Editing a nanobody against a Bifidobacterium nucleotidyltransferase family protein

The target is a nucleotidyltransferase family protein from Bifidobacterium: MTIKLDNGKLASIVKQYGVAELYVFGSVARDEALPDSDVDLLYRLKPGATLGMLSRQQLIDDLQHLFGREVSLLSYDSLIRHAQKSRASRMFLEHITPDLIRIV

The starting binder is a nanobody, numbered sequentially along its chain: QVQLQESGGGLVQPGGSLRLSCAASGSISSINSMGWYRQAPGKQREQVATIASSGTTNYADSVKGRFTISRDNAKNTVYLQMNSLKPEDTAVYYCNALLTDDSGYLLLSWGQGTQVTVSS

Folding the sequences together gives this model.
Amino acid sequence: MTIKLDNGKLASIVKQYGVAELYVFGSVARDEALPDSDVDLLYRLKPGATLGMLSRQQLIDDLQHLFGREVSLLSYDSLIRHAQKSRASRMFLEHITPDLIRIV
Amino acid sequence: QVQLQESGGGLVQPGGSLRLSCAASGSISSINSMGWYRQAPGKQREQVATIASSGTTNYADSVKGRFTISRDNAKNTVYLQMNSLKPEDTAVYYCNALLTDDSGYLLLSWGQGTQVTVSS
């Protein structure tokens, strides 16, 4: 088992920030995480929702409290856009896609 | 506490079939999704197939048309029917489940894996 989250708190965070989809990837998703490994997260917002720099940091902070661990947070839509113009981003997206586990 | 138990792996000739099973047990309120993943020696674990509580399925391109995922909600069990097996399908197959336990926690739980070997 790699994840144990208060489902009510997760639902509240998702509603507060307008998150439509949330995925785990990386070592936690592959069941390879060490005790102090970061949790790698990929999010997609509801249509029309936005996150400024402050709101994005607040979301990271809330997710870190929820997971009890450091969180690395990436935008799925941003990564998709960059993958159209950057080989490095495209390779990264292709690398993580088999790992993705949707939790929201 | 939740446990996942895989079964059904083994040695099979190319072109053969196997059916994997994975049963989730313990203090489970609901299961959001279950899936099958595989890891060949020296390679990263990869998604094979997933099935949501809605019945929506997703498959890796490499197995489409040959593998079928299904679930029995009454038994909290997921199956992977693997047909037309190839040597490239040789791997340890793992199941997972994203679920809500009786205390309201969202859990991601993994089985221990079952070996599938496709060889002459």
């Amino acid at each position: 088992m790699t994840i144990k989250l208060d489902n009510g708190k997760l639902a509240s965070i998702v509603k507060q920030y307008g998150v439509a989809e949330l995925y785990v990837f990386g070592s936690v998703a592959r069941d390879e995480a060490l005790p102090d490994s970061d949790v790698d997260l990929l999010y997609r917002l509801k249509p029309g929702a936005t996150l400024g720099m402050l709101s994005r940091q607040q979301l990271i902070d809330d997710l870190q409290h929820l997971f009890g661990r450091e969180v690395s947070l990436l935008s799925y839509d941003s990564l998709i856009r960059h993958a159209q113009k950057s080989r490095a981003s495209r390779m990264f997206l292709e690398h993580i896609t088999p790992d993705l586990i949707r939790i929201v | 506490q939740v446990q996942l138990q895989e079964s059904g792996g083994g040695l099979v000739q190319p072109g053969g079939s196997l059916r994997l099973s994975c049963a989730a047990s313990g203090s489970i309120s609901s299961i959001n999704s279950m899936g099958w993943y595989r890891q060949a020696p020296g390679k990263q674990r990869e998604q094979v197939a997933t099935i949501a509580s809605s019945g929506t399925t997703n498959y890796a391109d490499s197995v489409k048309g040959r593998f079928t995922i299904s679930r029995d909600n009454a038994k909290n069990t997921v199956y992977l029917q693997m047909n037309s097996l190839k040597p490239e399908d040789t791997a340890v197959y793992y199941c997972n489940a994203l679920l809500t336990d009786d205390s309201g926690y969202l859990l991601l739980s993994w089985g221990q894996g079952t070996q599938v070997t496709v060889s002459s």

All structures and binding outcomes here are computed rather than measured.

Trial 1. Would you keep the G104D variant or drop it?

Prediction: Keep it; modelled binding improves. The binder's Gly104, in CDR3, forms a backbone-to-backbone hydrogen bond with target Asn7. Aspartate preserves that bond and adds another through its side chain. A carboxylate is a good partner for an asparagine amide, which probably explains the gain. This variant becomes the baseline, the best design so far, on which new edits are made and judged.

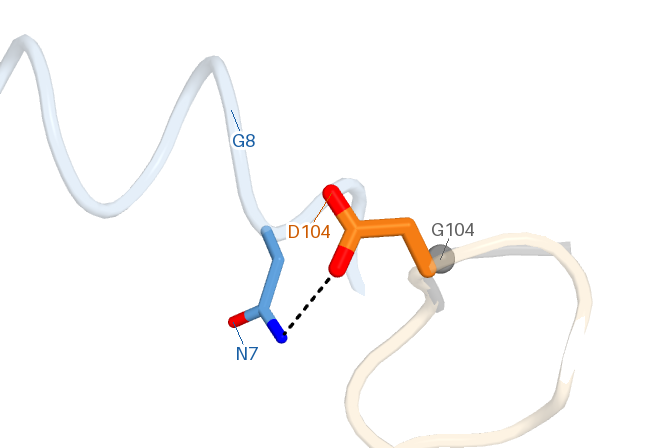
G104D beside target Asn7 and Gly8, with the old side chain in gray, the new one in orange and target residues in blue. Here and below, any dashes link polar atoms that lie close in one sampled model; the description keeps to bonds found in a majority of the models.

Trial 2. After N32K, does the binder hold the target more or less tightly?

Prediction: Apparently neither; computed binding looks unchanged. The binder's Asn32, in CDR1, has no stable contact with the target, and the longer lysine only grazes target Ile103. A backbone hydrogen bond also appears between binder Gln47 and target Pro98, without evident benefit. The baseline stays.

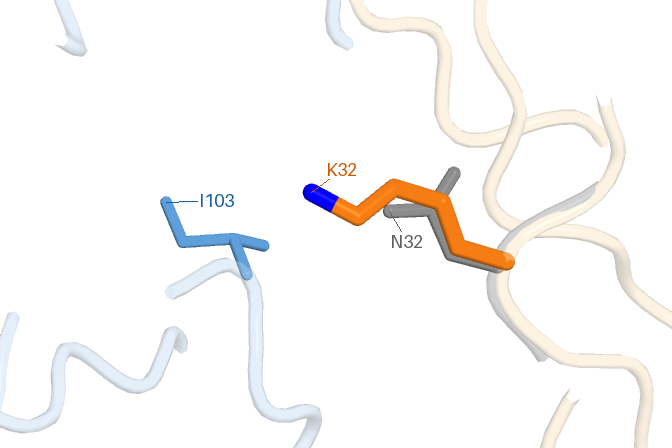
N32K, shown with target Ile103.

Trial 3. Will N32K+T100I+S109L let the binder engage the target more strongly?

Prediction: Yes, stronger binding is expected. Binder Lys32 again just brushes target Ile103. In CDR3, Ile100 trades threonine's hydrogen bond to target Asn7 for packing against the same residue, and Leu109 reaches target Thr2 where serine made no lasting contact. Added nonpolar contact may be the reason. Since N32K alone is neutral, the gain seems to need at least one of the other edits, but neither can be singled out. All three enter the baseline.

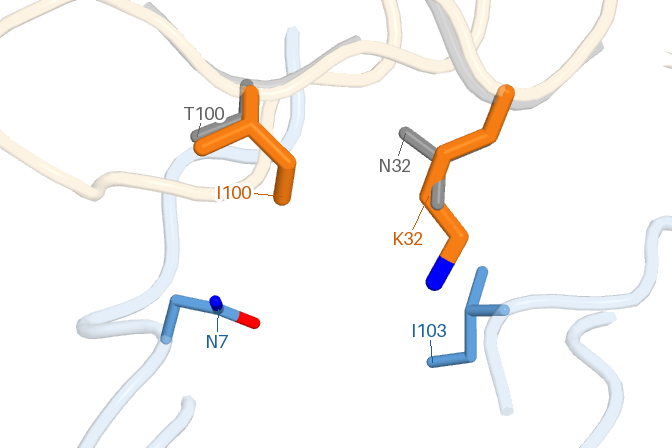
T100I and N32K, with target Asn7 and Ile103.

Trial 4. Does L107Y+L108Q+L109Y make this nanobody a weaker binder?

Prediction: Yes, it is predicted to be far weaker. In the baseline, these CDR3 leucines follow the target's N-terminal stretch: Leu107 lies against target Lys4, Leu108 against target Ile3 and Ile101, and Leu109 against target Thr2. The variant cannot be placed reliably on the target, so its contacts are unknown. A polar glutamine facing two isoleucines is a plausible culprit, though the tyrosines may share the blame. The edits are dropped.

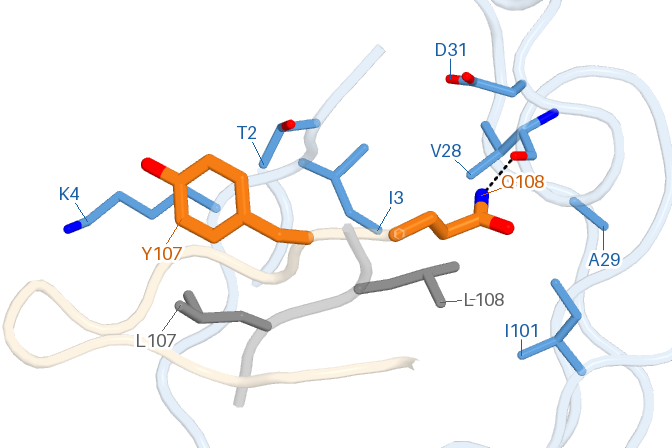
L108Q and L107Y, with target residues including Thr2, Ile3, Lys4 and Ile101.

Trial 5. Does L108P help or hurt?

Prediction: It hurts modelled binding badly. Besides its side-chain packing, binder Leu108 makes a backbone hydrogen bond with target Ile3, in a strand. No dependable complex emerges for the variant. Proline lacks an amide hydrogen and restricts the backbone, so it probably disrupts this strand-like pairing while also removing leucine's nonpolar reach. Leu108 stays.

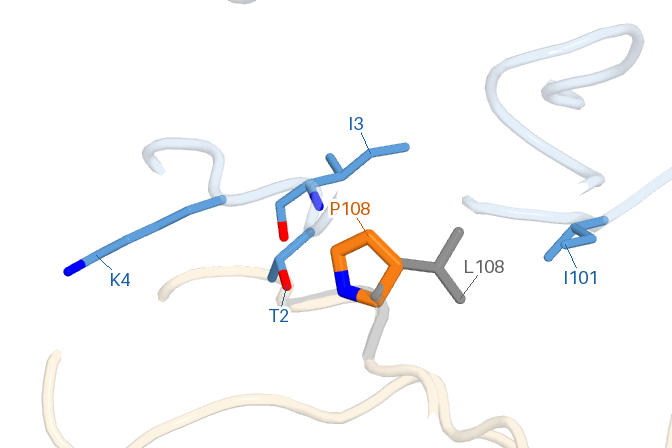
L108P laid onto the baseline's pose, with target Thr2, Ile3, Lys4 and Ile101.

Trial 6. Can you tell whether Y105W improves or worsens binding?

Prediction: Neither; the computed effect is neutral. The binder's Tyr105, in CDR3, rests across target Lys4, Leu5 and Asp6. Tryptophan covers the same residues, so its larger ring apparently finds nothing more to use. The baseline keeps tyrosine.

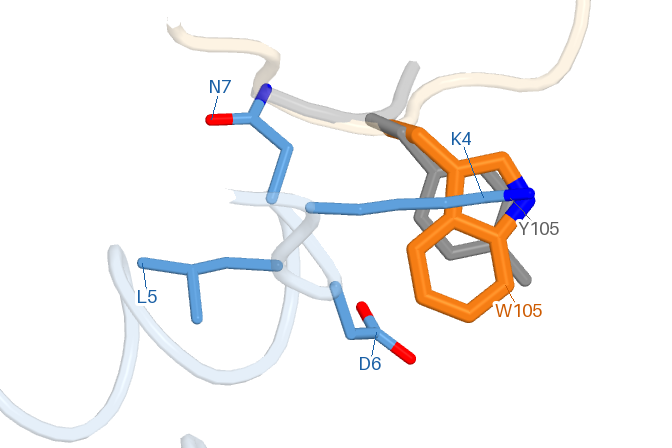
Y105W alongside target Lys4, Leu5, Asp6 and Asn7.

Trial 7. Would you keep the Y105H variant or drop it?

Prediction: Either way; predicted binding hardly shifts. The smaller histidine ring still meets target Lys4 and Leu5 but gives up tyrosine's contact with target Asp6, which suggests that this contact contributes little. With nothing gained, the baseline is unchanged.

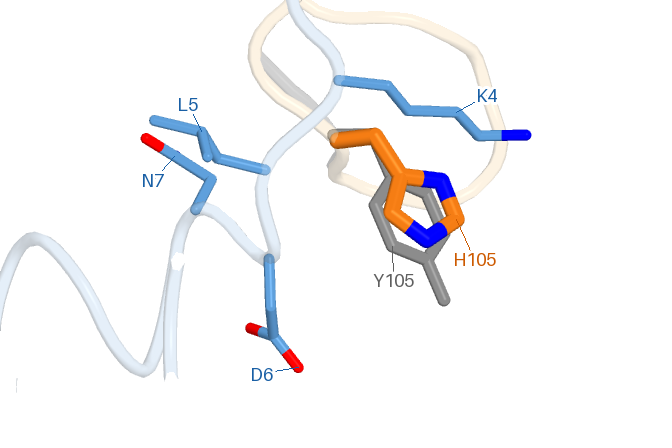
Y105H, with the target stretch from Lys4 to Asn7.

Trial 8. After D104A, does the binder hold the target more or less tightly?

Prediction: Less tightly, by the computed result. Binder Ala104 retains the backbone hydrogen bond with target Asn7, but a methyl group cannot replace aspartate's side-chain bond. Glycine and alanine both lack that bond and both fall short of aspartate, strengthening the inference that it matters. Asp104 stays.

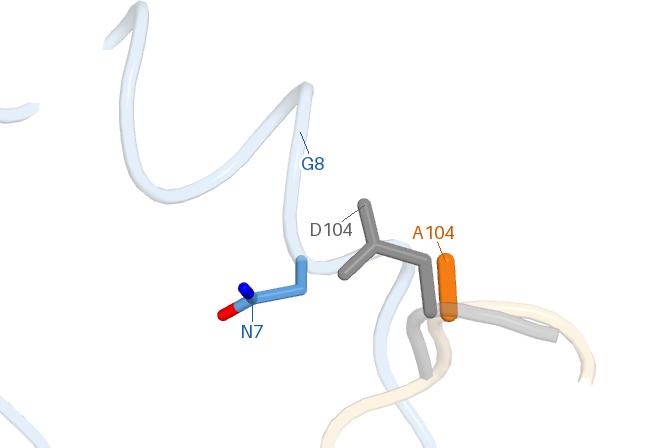
D104A next to target Asn7 and Gly8.

Trial 9. Will L98D let the binder engage the target more strongly?

Prediction: No, much weaker binding is expected. The binder's Leu98, in CDR3, sits against target Ile103, whereas aspartate only skims target Arg102 and Ile103. Hydrogen bonds appear from binder Lys32 and Tyr37 to the target backbone at Ile103 and Leu100, respectively, but do not rescue the variant. The likely cost is lost hydrophobic packing, together with a charge placed beside a nonpolar side chain. The edit is dropped.

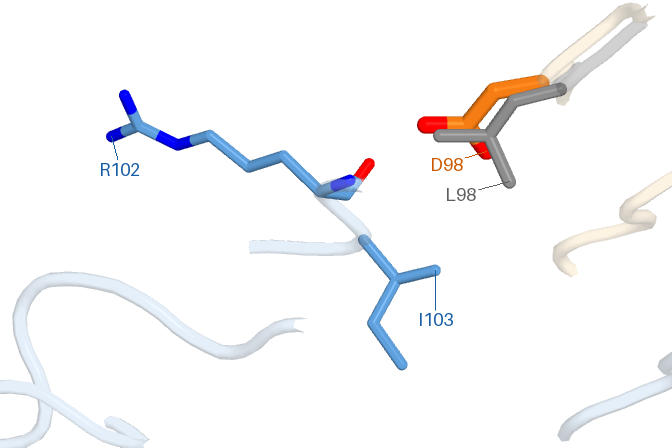
L98D, with target Arg102 and Ile103.

Trial 10. Does L98F make this nanobody a weaker binder?

Prediction: Yes, far weaker as modelled. Phenylalanine still contacts target Ile103, as leucine does. Elsewhere, binder Leu106 gains contact with target Asn7 and Leu10, while binder Ile100 loses its hold on Asn7. These shifts do not clearly explain so large a drop, although they may mean that the bulky ring displaces the loop. The baseline stands.

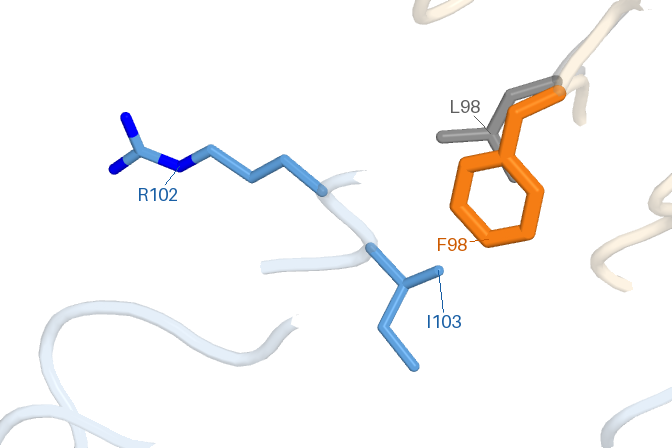
L98F beside target Arg102 and Ile103.

Trial 11. Does Y105F help or hurt?

Prediction: Neither; expected binding is about the same. Phenylalanine keeps tyrosine's contacts with target Lys4, Leu5 and Asp6, and binder Leu107 picks up a contact with target Met1. The tyrosine hydroxyl therefore looks dispensable, in keeping with this position's tolerance of other rings. Tyr105 remains in the baseline.

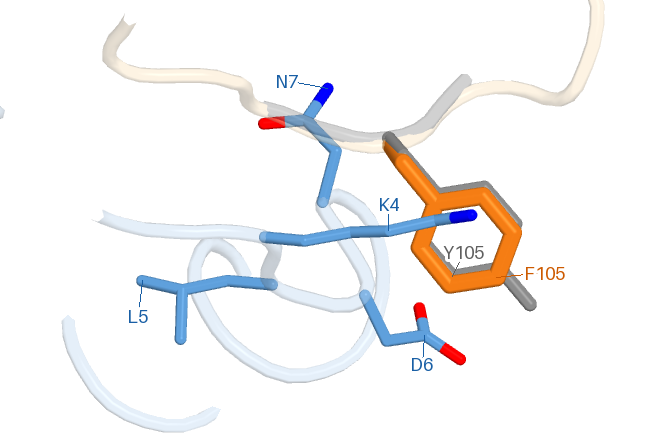
Y105F, with target Lys4, Leu5, Asp6 and Asn7.

Trial 12. Can you tell whether L108F improves or worsens binding?

Prediction: It worsens computed binding greatly. Like leucine, binder Phe108 forms the backbone hydrogen bond with target Ile3 and touches target Ile3 and Ile101, so the contacts alone do not explain the loss. One possibility is that a broad, flat ring fits these isoleucines less well than a branched aliphatic chain does. Leucine is retained.

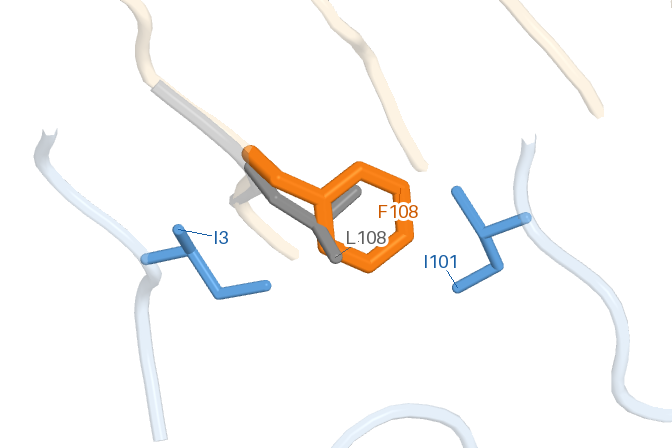
L108F, shown with target Ile3 and Ile101.

Trial 13. Would you keep the S33A variant or drop it?

Prediction: Either way; modelled binding stays level. Neither serine nor alanine at this CDR1 position makes a persistent contact with the target, so removing the hydroxyl apparently costs the interface nothing. The edit is not carried forward.

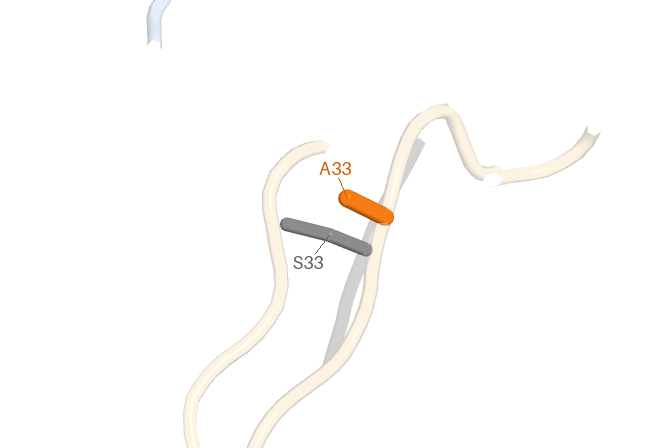
S33A, with no target residue near enough to be drawn.

Trial 14. After L98I+I100D+Y105K, does the binder hold the target more or less tightly?

Prediction: Less tightly, as modelled. Binder residue 98 shifts its contact from target Ile103 to Ile101. Binder Asp100 forms a hydrogen bond to target Asn7 in place of isoleucine's packing, while binder Asp104 loses its side-chain bond to Asn7. Binder Lys105 stays against target Lys4 and Leu5 and makes a salt bridge with target Asp6. The two aspartates may compete for one amide, and leaving Ile103 may also cost something, but no single edit can be blamed. All three are dropped.

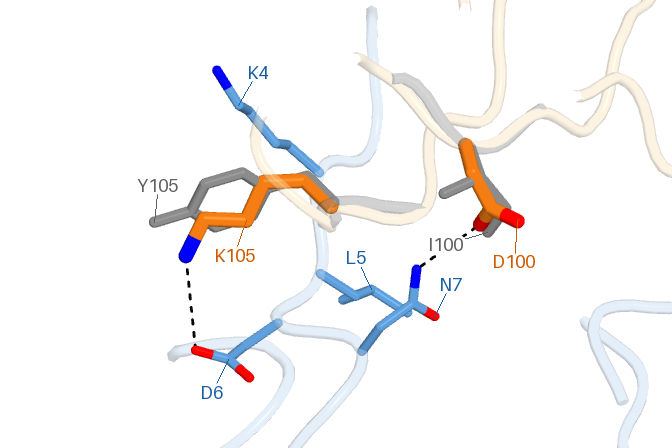
Y105K and I100D, with the target stretch from Lys4 to Asn7.

Trial 15. Will L109Q let the binder engage the target more strongly?

Prediction: No, it is expected to bind about as strongly. Binder Leu109 leans on target Thr2, while glutamine meets target Met1 instead, and a hydrogen bond appears between binder Gln39 and target Glu32. This spot by the target's N-terminus seems not to require a hydrophobic side chain. The baseline keeps Leu109.

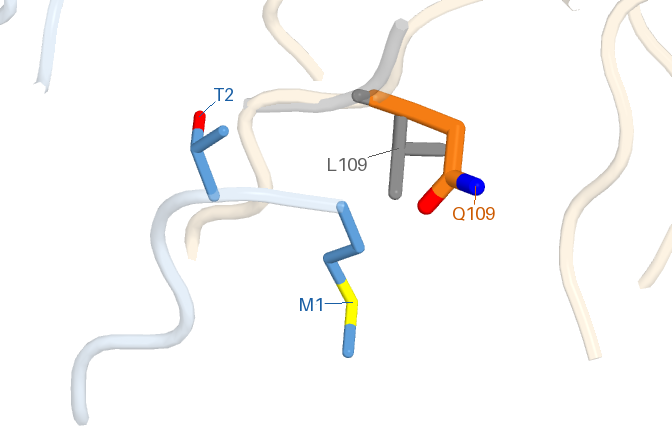
L109Q near target Met1 and Thr2.

Trial 16. Does L106T+L107N+L108W make this nanobody a weaker binder?

Prediction: Yes, predicted binding falls sharply. In the baseline, binder Leu106 and Leu108 pair their backbones with target Leu5 and Ile3 and lay their side chains against them, while binder Leu107 meets target Lys4. The variant's position on the target is too uncertain to read contacts from. Two smaller polar residues and a very large ring probably spoil the fit of this segment, though their separate effects are unknown. The leucines stay.

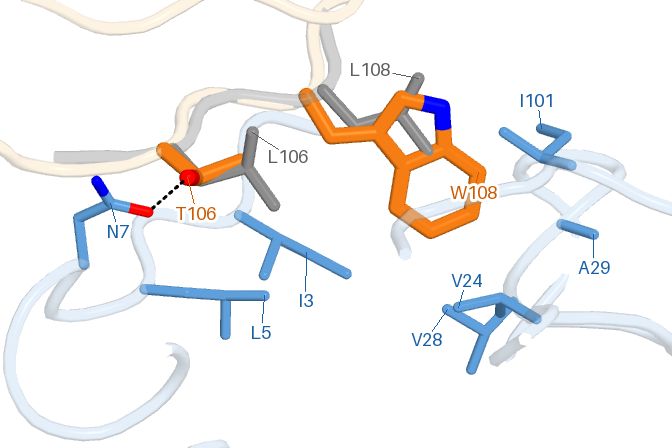
L108W and L106T, with target residues including Ile3, Leu5, Asn7 and Ile101.

Trial 17. Does L98V help or hurt?

Prediction: It helps; computed binding improves. Valine keeps leucine's contact with target Ile103 using a shorter side chain. Binder Lys32 gains a hydrogen bond to the Ile103 backbone, binder Leu106 now also reaches Ile103, and binder Gln47 settles against target Pro98. A compact nonpolar residue may let the surfaces close together, which would fit the poor showing of both bulky phenylalanine and charged aspartate. Isoleucine, tried only alongside other edits, offers no clean comparison. L98V enters the baseline.

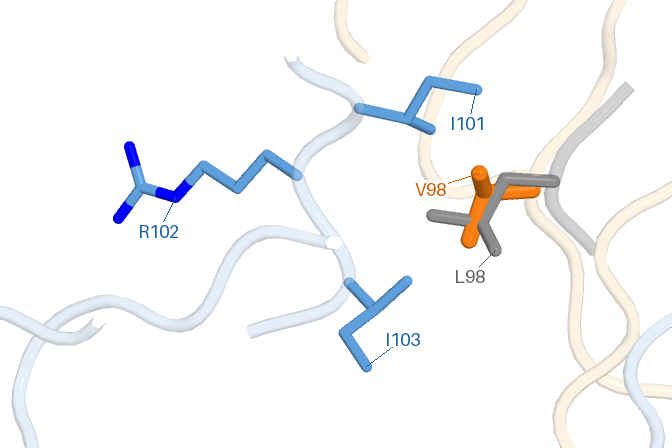
L98V, with target Ile101, Arg102 and Ile103.

The best design overall carries N32K+L98V+T100I+G104D+S109L and is predicted to bind far better than the starting nanobody, with a confidently modelled interface. Its sequence is: QVQLQESGGGLVQPGGSLRLSCAASGSISSIKSMGWYRQAPGKQREQVATIASSGTTNYADSVKGRFTISRDNAKNTVYLQMNSLKPEDTAVYYCNAVLIDDSDYLLLLWGQGTQVTVSS

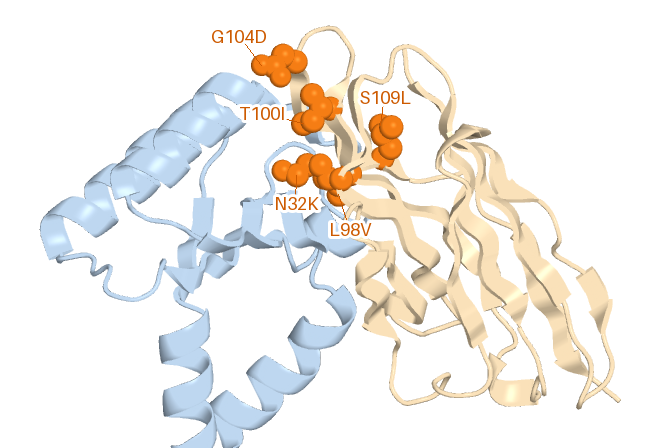
The whole final complex, with the target in pale blue, the binder in pale orange and the side chains that differ from the start as orange spheres.

Against this target, the predictions favor a CDR3 that runs along the N-terminal strand, with backbone hydrogen bonds from binder positions 104, 106 and 108 to target Asn7, Leu5 and Ile3. They favor leucine at binder position 108, facing target Ile3 and Ile101; a small nonpolar valine at 98, facing target Ile103; and aspartate at 104, where the side chain can also bond to target Asn7. Binder Ile100, Leu106 and Leu107 supply further packing, though none is tested alone.

Around this core, binder Lys32 and Tyr37 bond to the backbone of the target's C-terminal stretch. The framework adds contacts from Gln44 and Arg45 to target Arg30, from Gln47 to target Pro98, and from Trp110 to target Asp31 and Ile101. There is some freedom elsewhere in the binder: position 105 accepts every aromatic ring tried, 109 accepts glutamine, and 33 accepts alanine.

The predictions argue against proline at binder position 108, phenylalanine at 98 or 108, aspartate at 98, removing the hydrogen-bonding side chain at 104, and replacing the run of CDR3 leucines with polar and bulky residues. Where the binder faces the target's isoleucines, they favor hydrophobic side chains of a fitting size and shape.